Q: What is the target, and where does the binder sit?

A: It is a DUF1893 domain-containing protein from Bacillota, possibly a single domain of it. The binder, a nanobody, covers two charged loops and the helix and tail at the C-terminus. All structures and binding outcomes here come from a prediction model's assessment of the interface, not from experiments.

Q: These are the sequences, each numbered sequentially rather than by an antibody scheme.

Target: MNDLSLAREMLEKEGLTLAVVKDGECIFKSKERGIYPLYIAVRDIRREMCGASAADKVIGRGAAQLYEYANVKEVYSMLISEGTREIFEGSGIYFEAEKIVPKIMNREKTGMCPVETISYGSETIEEVLDKIEEFLNSINLL

Starting nanobody, the first reference: EVQLVESGGGLVQAGGSLRLSCVASGIDVEYNIMAWYRQPPGNERDWVATIYSSIRNVADSVKGRFTVSRDNAKNTLYLQMNSLEPEDTATYYCWDAYDAIWGQGTLVTVSS

Structure prediction before any mutation:
Amino acid sequence: MNDLSLAREMLEKEGLTLAVVKDGECIFKSKERGIYPLYIAVRDIRREMCGASAADKVIGRGAAQLYEYANVKEVYSMLISEGTREIFEGSGIYFEAEKIVPKIMNREKTGMCPVETISYGSETIEEVLDKIEEFLNSINLL
Amino acid sequence: EVQLVESGGGLVQAGGSLRLSCVASGIDVEYNIMAWYRQPPGNERDWVATIYSSIRNVADSVKGRFTVSRDNAKNTLYLQMNSLEPEDTATYYCWDAYDAIWGQGTLVTVSS
């Protein structure tokens, strides 16, 4: 079983939101929703994520920029945005997605989710990272 | 579909205690970033507390007096407020960070 298939199987069978696999081993997993798990993985183990395979339930444009920044090899997702697809295609990250939507919306569909808003309001990966950090700090998670 | 319903507010004398509750539906409080904010009369909403996974943080202004917790089986978030001061008078809101959804709020009035 290749790393992407392993990550996908873990996502489904363990009820995860995020699984990262490298060289046949899970190097990160989480059941927690939102950007926090991926942000922490990138902050703490970005070097190990290089060339890794990830499965992630929902990937908006901001999360895609984090995967690009971490130089992951390939990604499986249940739901991505058009902006996510553009990032992955532009960076050469192989991806499989069950569903593609124009933008990742909040659950009430009244607007984009916060990280999607950060991504479209930013010009560089450094700005995306700074704004995600600011967001998490504003709710004292960092 | 996502609903956050706060309760437990009321009038209390300075030095007293209250416990606020936020019952959630349409989301799972266990796996979401959840927060309490408060809006003093005529002012902006201020962050009060965050709960996420094992993390429970409160604002410096209420540290040692307020505690955030949850009951996952009841899908309910709590804010225990002790040693209340008149400056704690505010409408208190529960917040789902992922969806950016607010509850309707519960008013806490602390009299001197």

The first round is T50Y. What does the binder's Thr50 touch?

A: From CDR2, it hydrogen-bonds to the backbone of target Ile139 and rests against Leu141. The edit is predicted to destabilize the complex, and no reliable pose emerges. Tyrosine is probably too long to reproduce that close hydrogen bond.

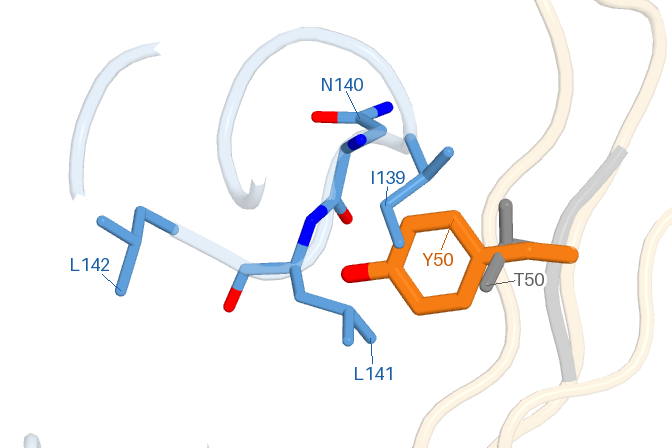
T50Y near target Ile139, Asn140 and Leu141, with the old side chain gray, the new one orange and target residues blue. In every panel, a dashed line is a polar contact in that particular model; the discussion ignores those that don't recur across predictions.

Q: What about D28E+V29I+Y52V+N57R?

A: Binder Asp28 and Val29 have no steady partners. Tyr52 lies against target Glu32, Tyr36 and Leu141, while Asn57 touches target Asn140 and hydrogen-bonds to its backbone. This set is favored by the calculation and becomes the reference.

Glu28 and Ile29 still lack partners, and Arg57 keeps the Asn140 contacts. Val52 gives up target Tyr36, which binder Ile33 now reaches, and a few contacts elsewhere disappear. A smaller residue 52 may let its neighbors settle, but no single edit can be credited.

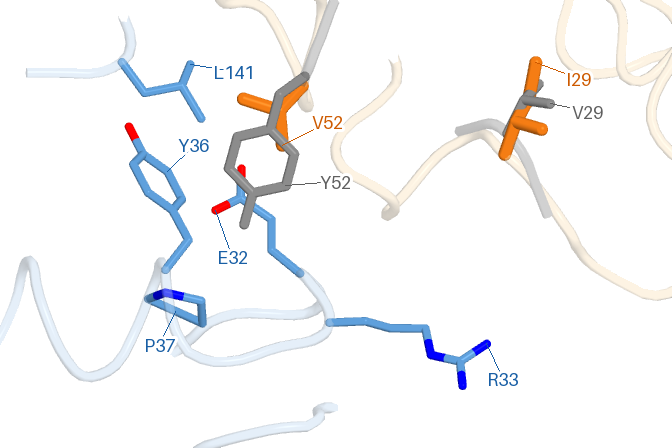
Y52V and V29I with target Glu32, Arg33, Tyr36 and Leu141.

Q: How does N32L+T50S+S53G+D99R fare?

A: Binder Asn32 grazes target Arg33, and Thr50 holds target Ile139 and Leu141. Ser53 hydrogen-bonds to target Glu32, and Asp99 forms a salt bridge with target Arg107. The variant is predicted to bind far more weakly, with no dependable pose. Putting arginine opposite Arg107 could cause repulsion, and glycine cannot make a side-chain hydrogen bond, but the causes cannot be separated.

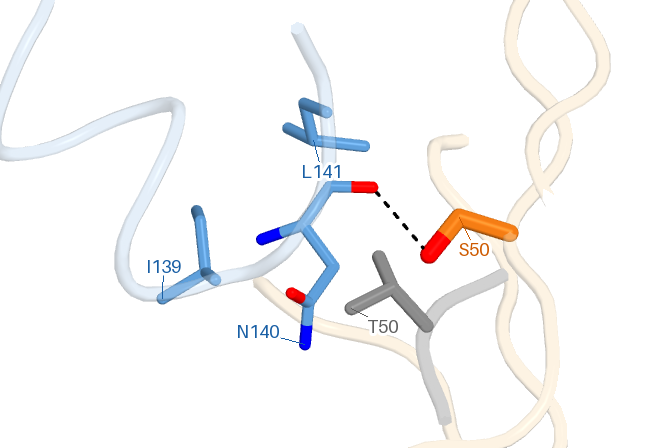
T50S beside target Ile139, Asn140 and Leu141.

Q: And N32S alone?

A: Binder Asn32, in CDR1, has only that faint contact with target Arg33. Serine is strongly disfavored by the calculation, which cannot place the nanobody with confidence. So slight a contact does not explain so large an effect.

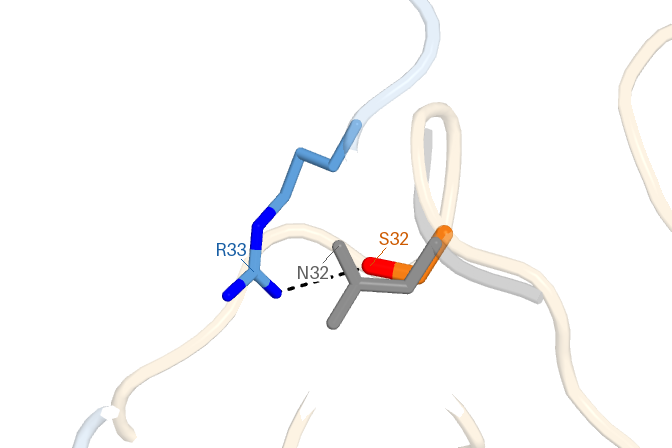
N32S next to target Arg33.

Q: What happens with Y31H+I55F?

A: Binder Tyr31 leans on target Lys31 and makes a backbone-to-backbone hydrogen bond with target Arg33. Binder Ile55 touches target Tyr36. The pair is far inferior by the score, and the pose is uncertain. Histidine may cover the lysine less well, or phenylalanine may crowd Tyr36.

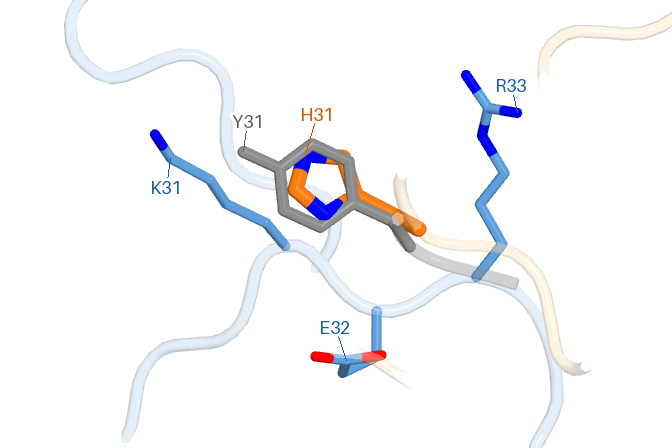
Y31H with target Lys31, Glu32 and Arg33.

Q: Next is R57S+A100N.

A: Binder Arg57 contacts target Asn140 and bonds to its backbone, while Ala100, in CDR3, sits on target Pro114. Together the edits are predicted to stabilize the complex, and both carry forward.

Ser57 hydrogen-bonds to Asn140 itself and Asn100 stays on Pro114, although binder Trp95 loses target Ile139. A short polar residue may suit Asn140, or asparagine may cover the proline better than alanine.

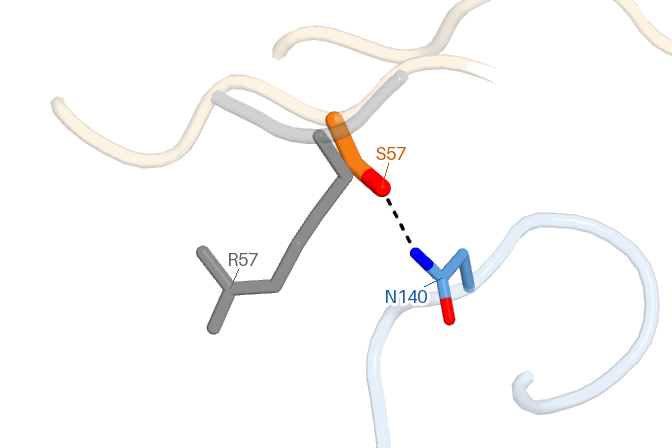
R57S beside target Asn140.

Q: What does I27P+I55L+S57I+A97Q do?

A: Binder Ser57 has its hydrogen bond to Asn140. The other three only brush the target: Ile27 at Arg33, Ile55 at Tyr36 and Leu141, and Ala97 at Pro114 and Phe135. Predicted binding is much weaker, and no trustworthy arrangement is found. Isoleucine lacks serine's hydroxyl, proline may distort CDR1, and glutamine may not fit at 97. Any of these could contribute.

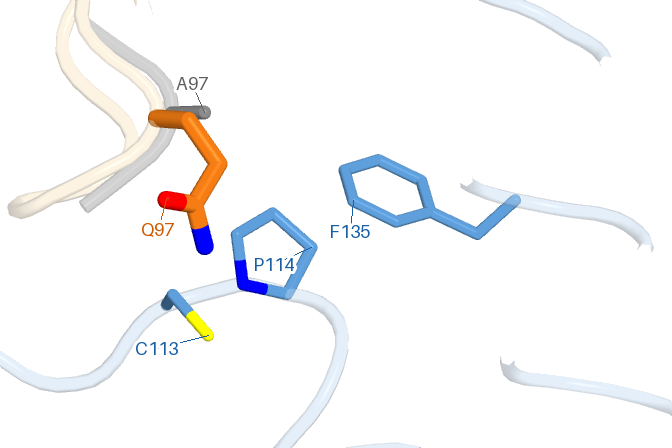
A97Q near target Cys113, Pro114 and Phe135.

Q: And T50V?

A: Binder Thr50 still bonds to the backbone of target Ile139 and nestles against Ile139 and Leu141. Valine is predicted to destabilize the complex severely, leaving no reliable pose. It has nearly threonine's shape, with a methyl in place of the hydroxyl, so the hydrogen bond probably matters. Along with the tyrosine result, this suggests a need for a hydroxyl on a short side chain.

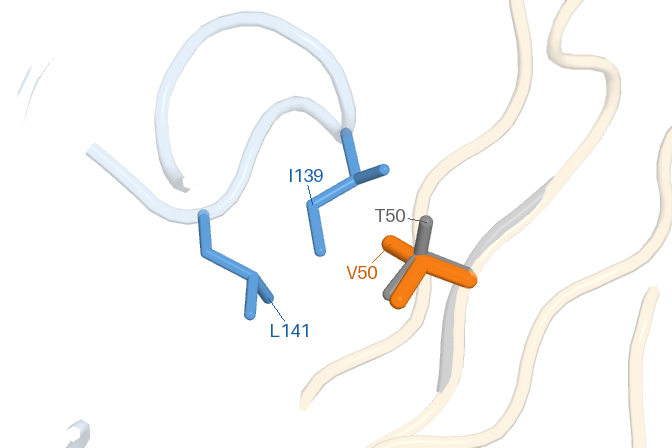
T50V with target Ile139 and Leu141.

Q: How about W95V+A97Y?

A: Binder Trp95 rests on target Phe135, and Ala97 just reaches Phe135 and Pro114. The calculation heavily disfavors the pair and settles on no convincing pose. Valine removes an aromatic partner for Phe135, while tyrosine may overfill the space at 97. Their shares are unknown.

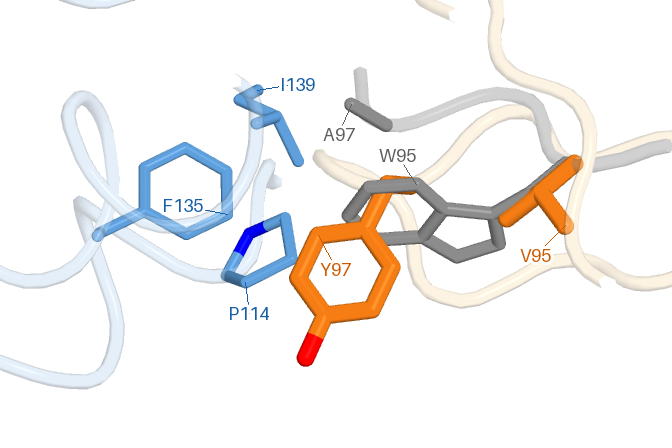
W95V+A97Y with target Pro114, Phe135 and Ile139.

Q: What does N32D give?

A: Binder Asn32 still only skims target Arg33. With aspartate the nanobody is predicted to bind more tightly, making this the reference.

Asp32 forms salt bridges with target Arg33 and Arg107. Binder Ile27 also gains Arg107, Glu28 gains a backbone hydrogen bond to Arg33, and Trp95 regains target Ile139. Aspartate keeps asparagine's size and adds a negative charge, which likely ties the two target loops to CDR1.

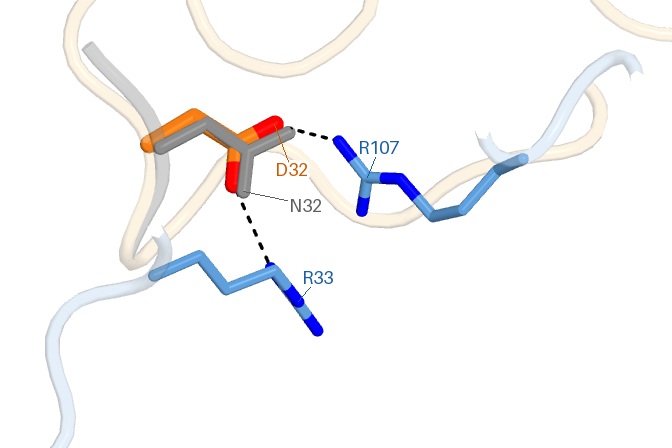
N32D with target Arg33 and Arg107.

Q: Now S54G+S57R.

A: Binder Ser54 has no steady partner, and Ser57 hydrogen-bonds to target Asn140. The variant is about level by the score, so the reference stays. Gly54 makes no lasting contact either, and Arg57 returns to the Asn140 backbone. Either residue seems able to serve at 57, which hints, without proving it, that A100N mattered in the earlier pair.

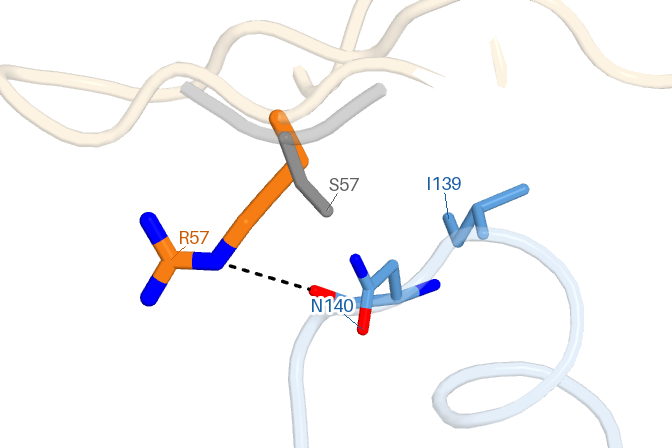
S57R near target Ile139 and Asn140.

Q: What about D96G?

A: Binder Asp96, in CDR3, makes a salt bridge with target Arg107. The glycine variant is predicted to bind more weakly. Gly96 has no steady contact, and binder Ile101 leaves target Glu108, though Val2 gains a backbone hydrogen bond there. The lost charge pair is the likely cost, perhaps along with a looser loop.

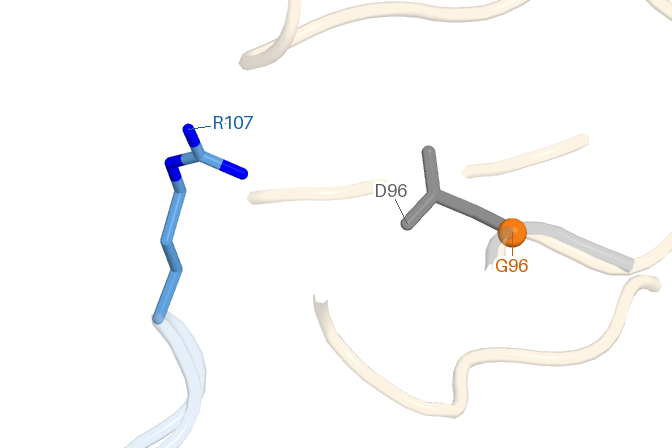
D96G beside target Arg107.

Q: And W95F?

A: Binder Trp95 lies against target Phe135 and Ile139, on the C-terminal helix. Phenylalanine is superior by the score and joins the reference.

Phe95 keeps only Phe135. Binder Ala97 now packs there too, and Tyr31 reaches target Glu32, while Asp99 loses a backbone hydrogen bond to target Asn106. The smaller ring may let CDR3 sit closer while preserving the aromatic contact.

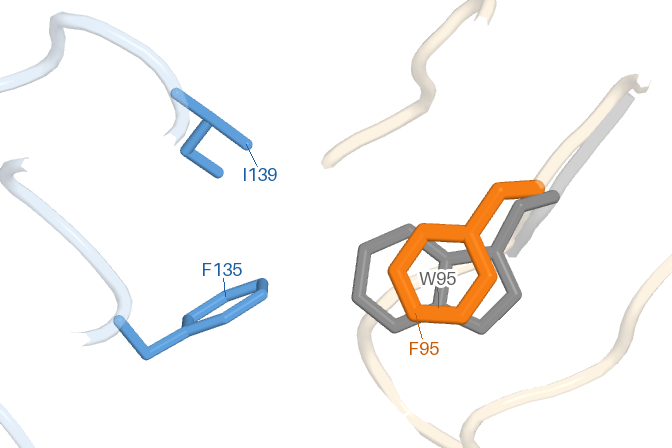
W95F with target Phe135 and Ile139.

Q: What follows from F95M?

A: Binder Phe95 has target Phe135 as its partner. Methionine is strongly disfavored by the calculation. It makes no steady contact, binder Ser57 loses its hydrogen bond to target Asn140, and Asn100 leaves target Pro114. Being hydrophobic appears insufficient here: a flat, rigid ring probably helps position the rest of the interface.

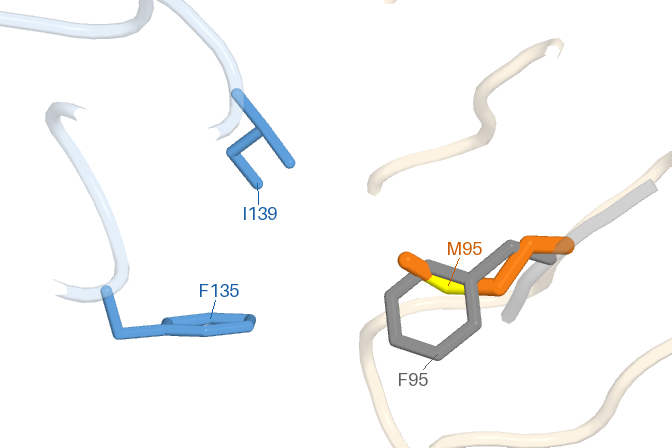
F95M with target Phe135 and Ile139.

Q: How does D32N fare?

A: Binder Asp32 bridges target Arg33 and Arg107. Restoring asparagine is predicted to destabilize the complex greatly, and the pose becomes unreliable. With the shape almost unchanged, the missing charge is the likely cause. Earlier references tolerated asparagine, so this one may depend more on those salt bridges.

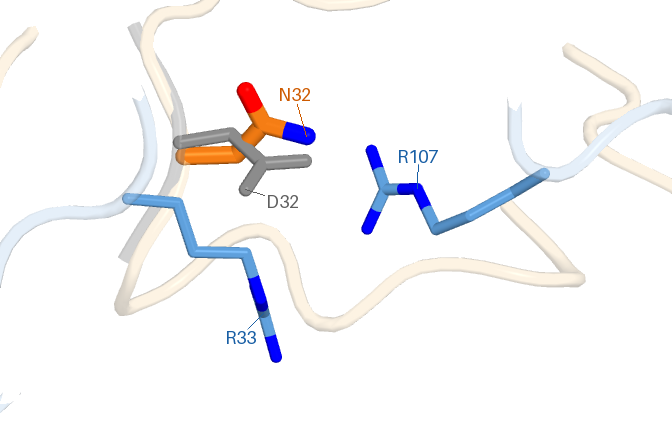
D32N with target Arg33 and Arg107.

Q: Which design is best overall?

A: The reference established by W95F. It carries D28E+V29I+N32D+Y52V+N57S+W95F+A100N, has a confidently modelled interface, and is predicted to bind far more tightly than the start.

Its sequence is: EVQLVESGGGLVQAGGSLRLSCVASGIEIEYDIMAWYRQPPGNERDWVATIVSSIRSVADSVKGRFTVSRDNAKNTLYLQMNSLEPEDTATYYCFDAYDNIWGQGTLVTVSS

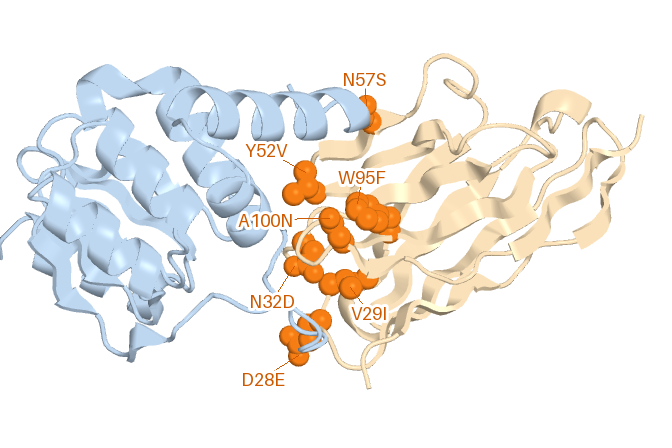
The final complex, with the target pale blue, the binder pale orange and side chains that differ from the start as orange spheres.

Q: What does this target want from a binder?

A: The predictions favor negative charge facing target Arg33 and Arg107. Binder Asp32 bridges both, and Asp96 and Asp99 also pair with Arg107. Single edits support the first two, while Asp99 is changed only in a group.

At the target's C-terminal end, they favor an aromatic ring at binder position 95 against Phe135, with phenylalanine ahead of tryptophan, and threonine at 50 bonding to the Ile139 backbone. Binder Ile33 and Val52 cover target Tyr36 and Leu141, and polar side chains of quite different lengths at 57 can meet target Asn140.

The calculation disfavors removing the charge at binder 32 or 96, valine or tyrosine at 50, and methionine at 95. Larger residues at 97 and replacements of Tyr31 or Ile55 also call for caution, though that evidence comes only from combined edits.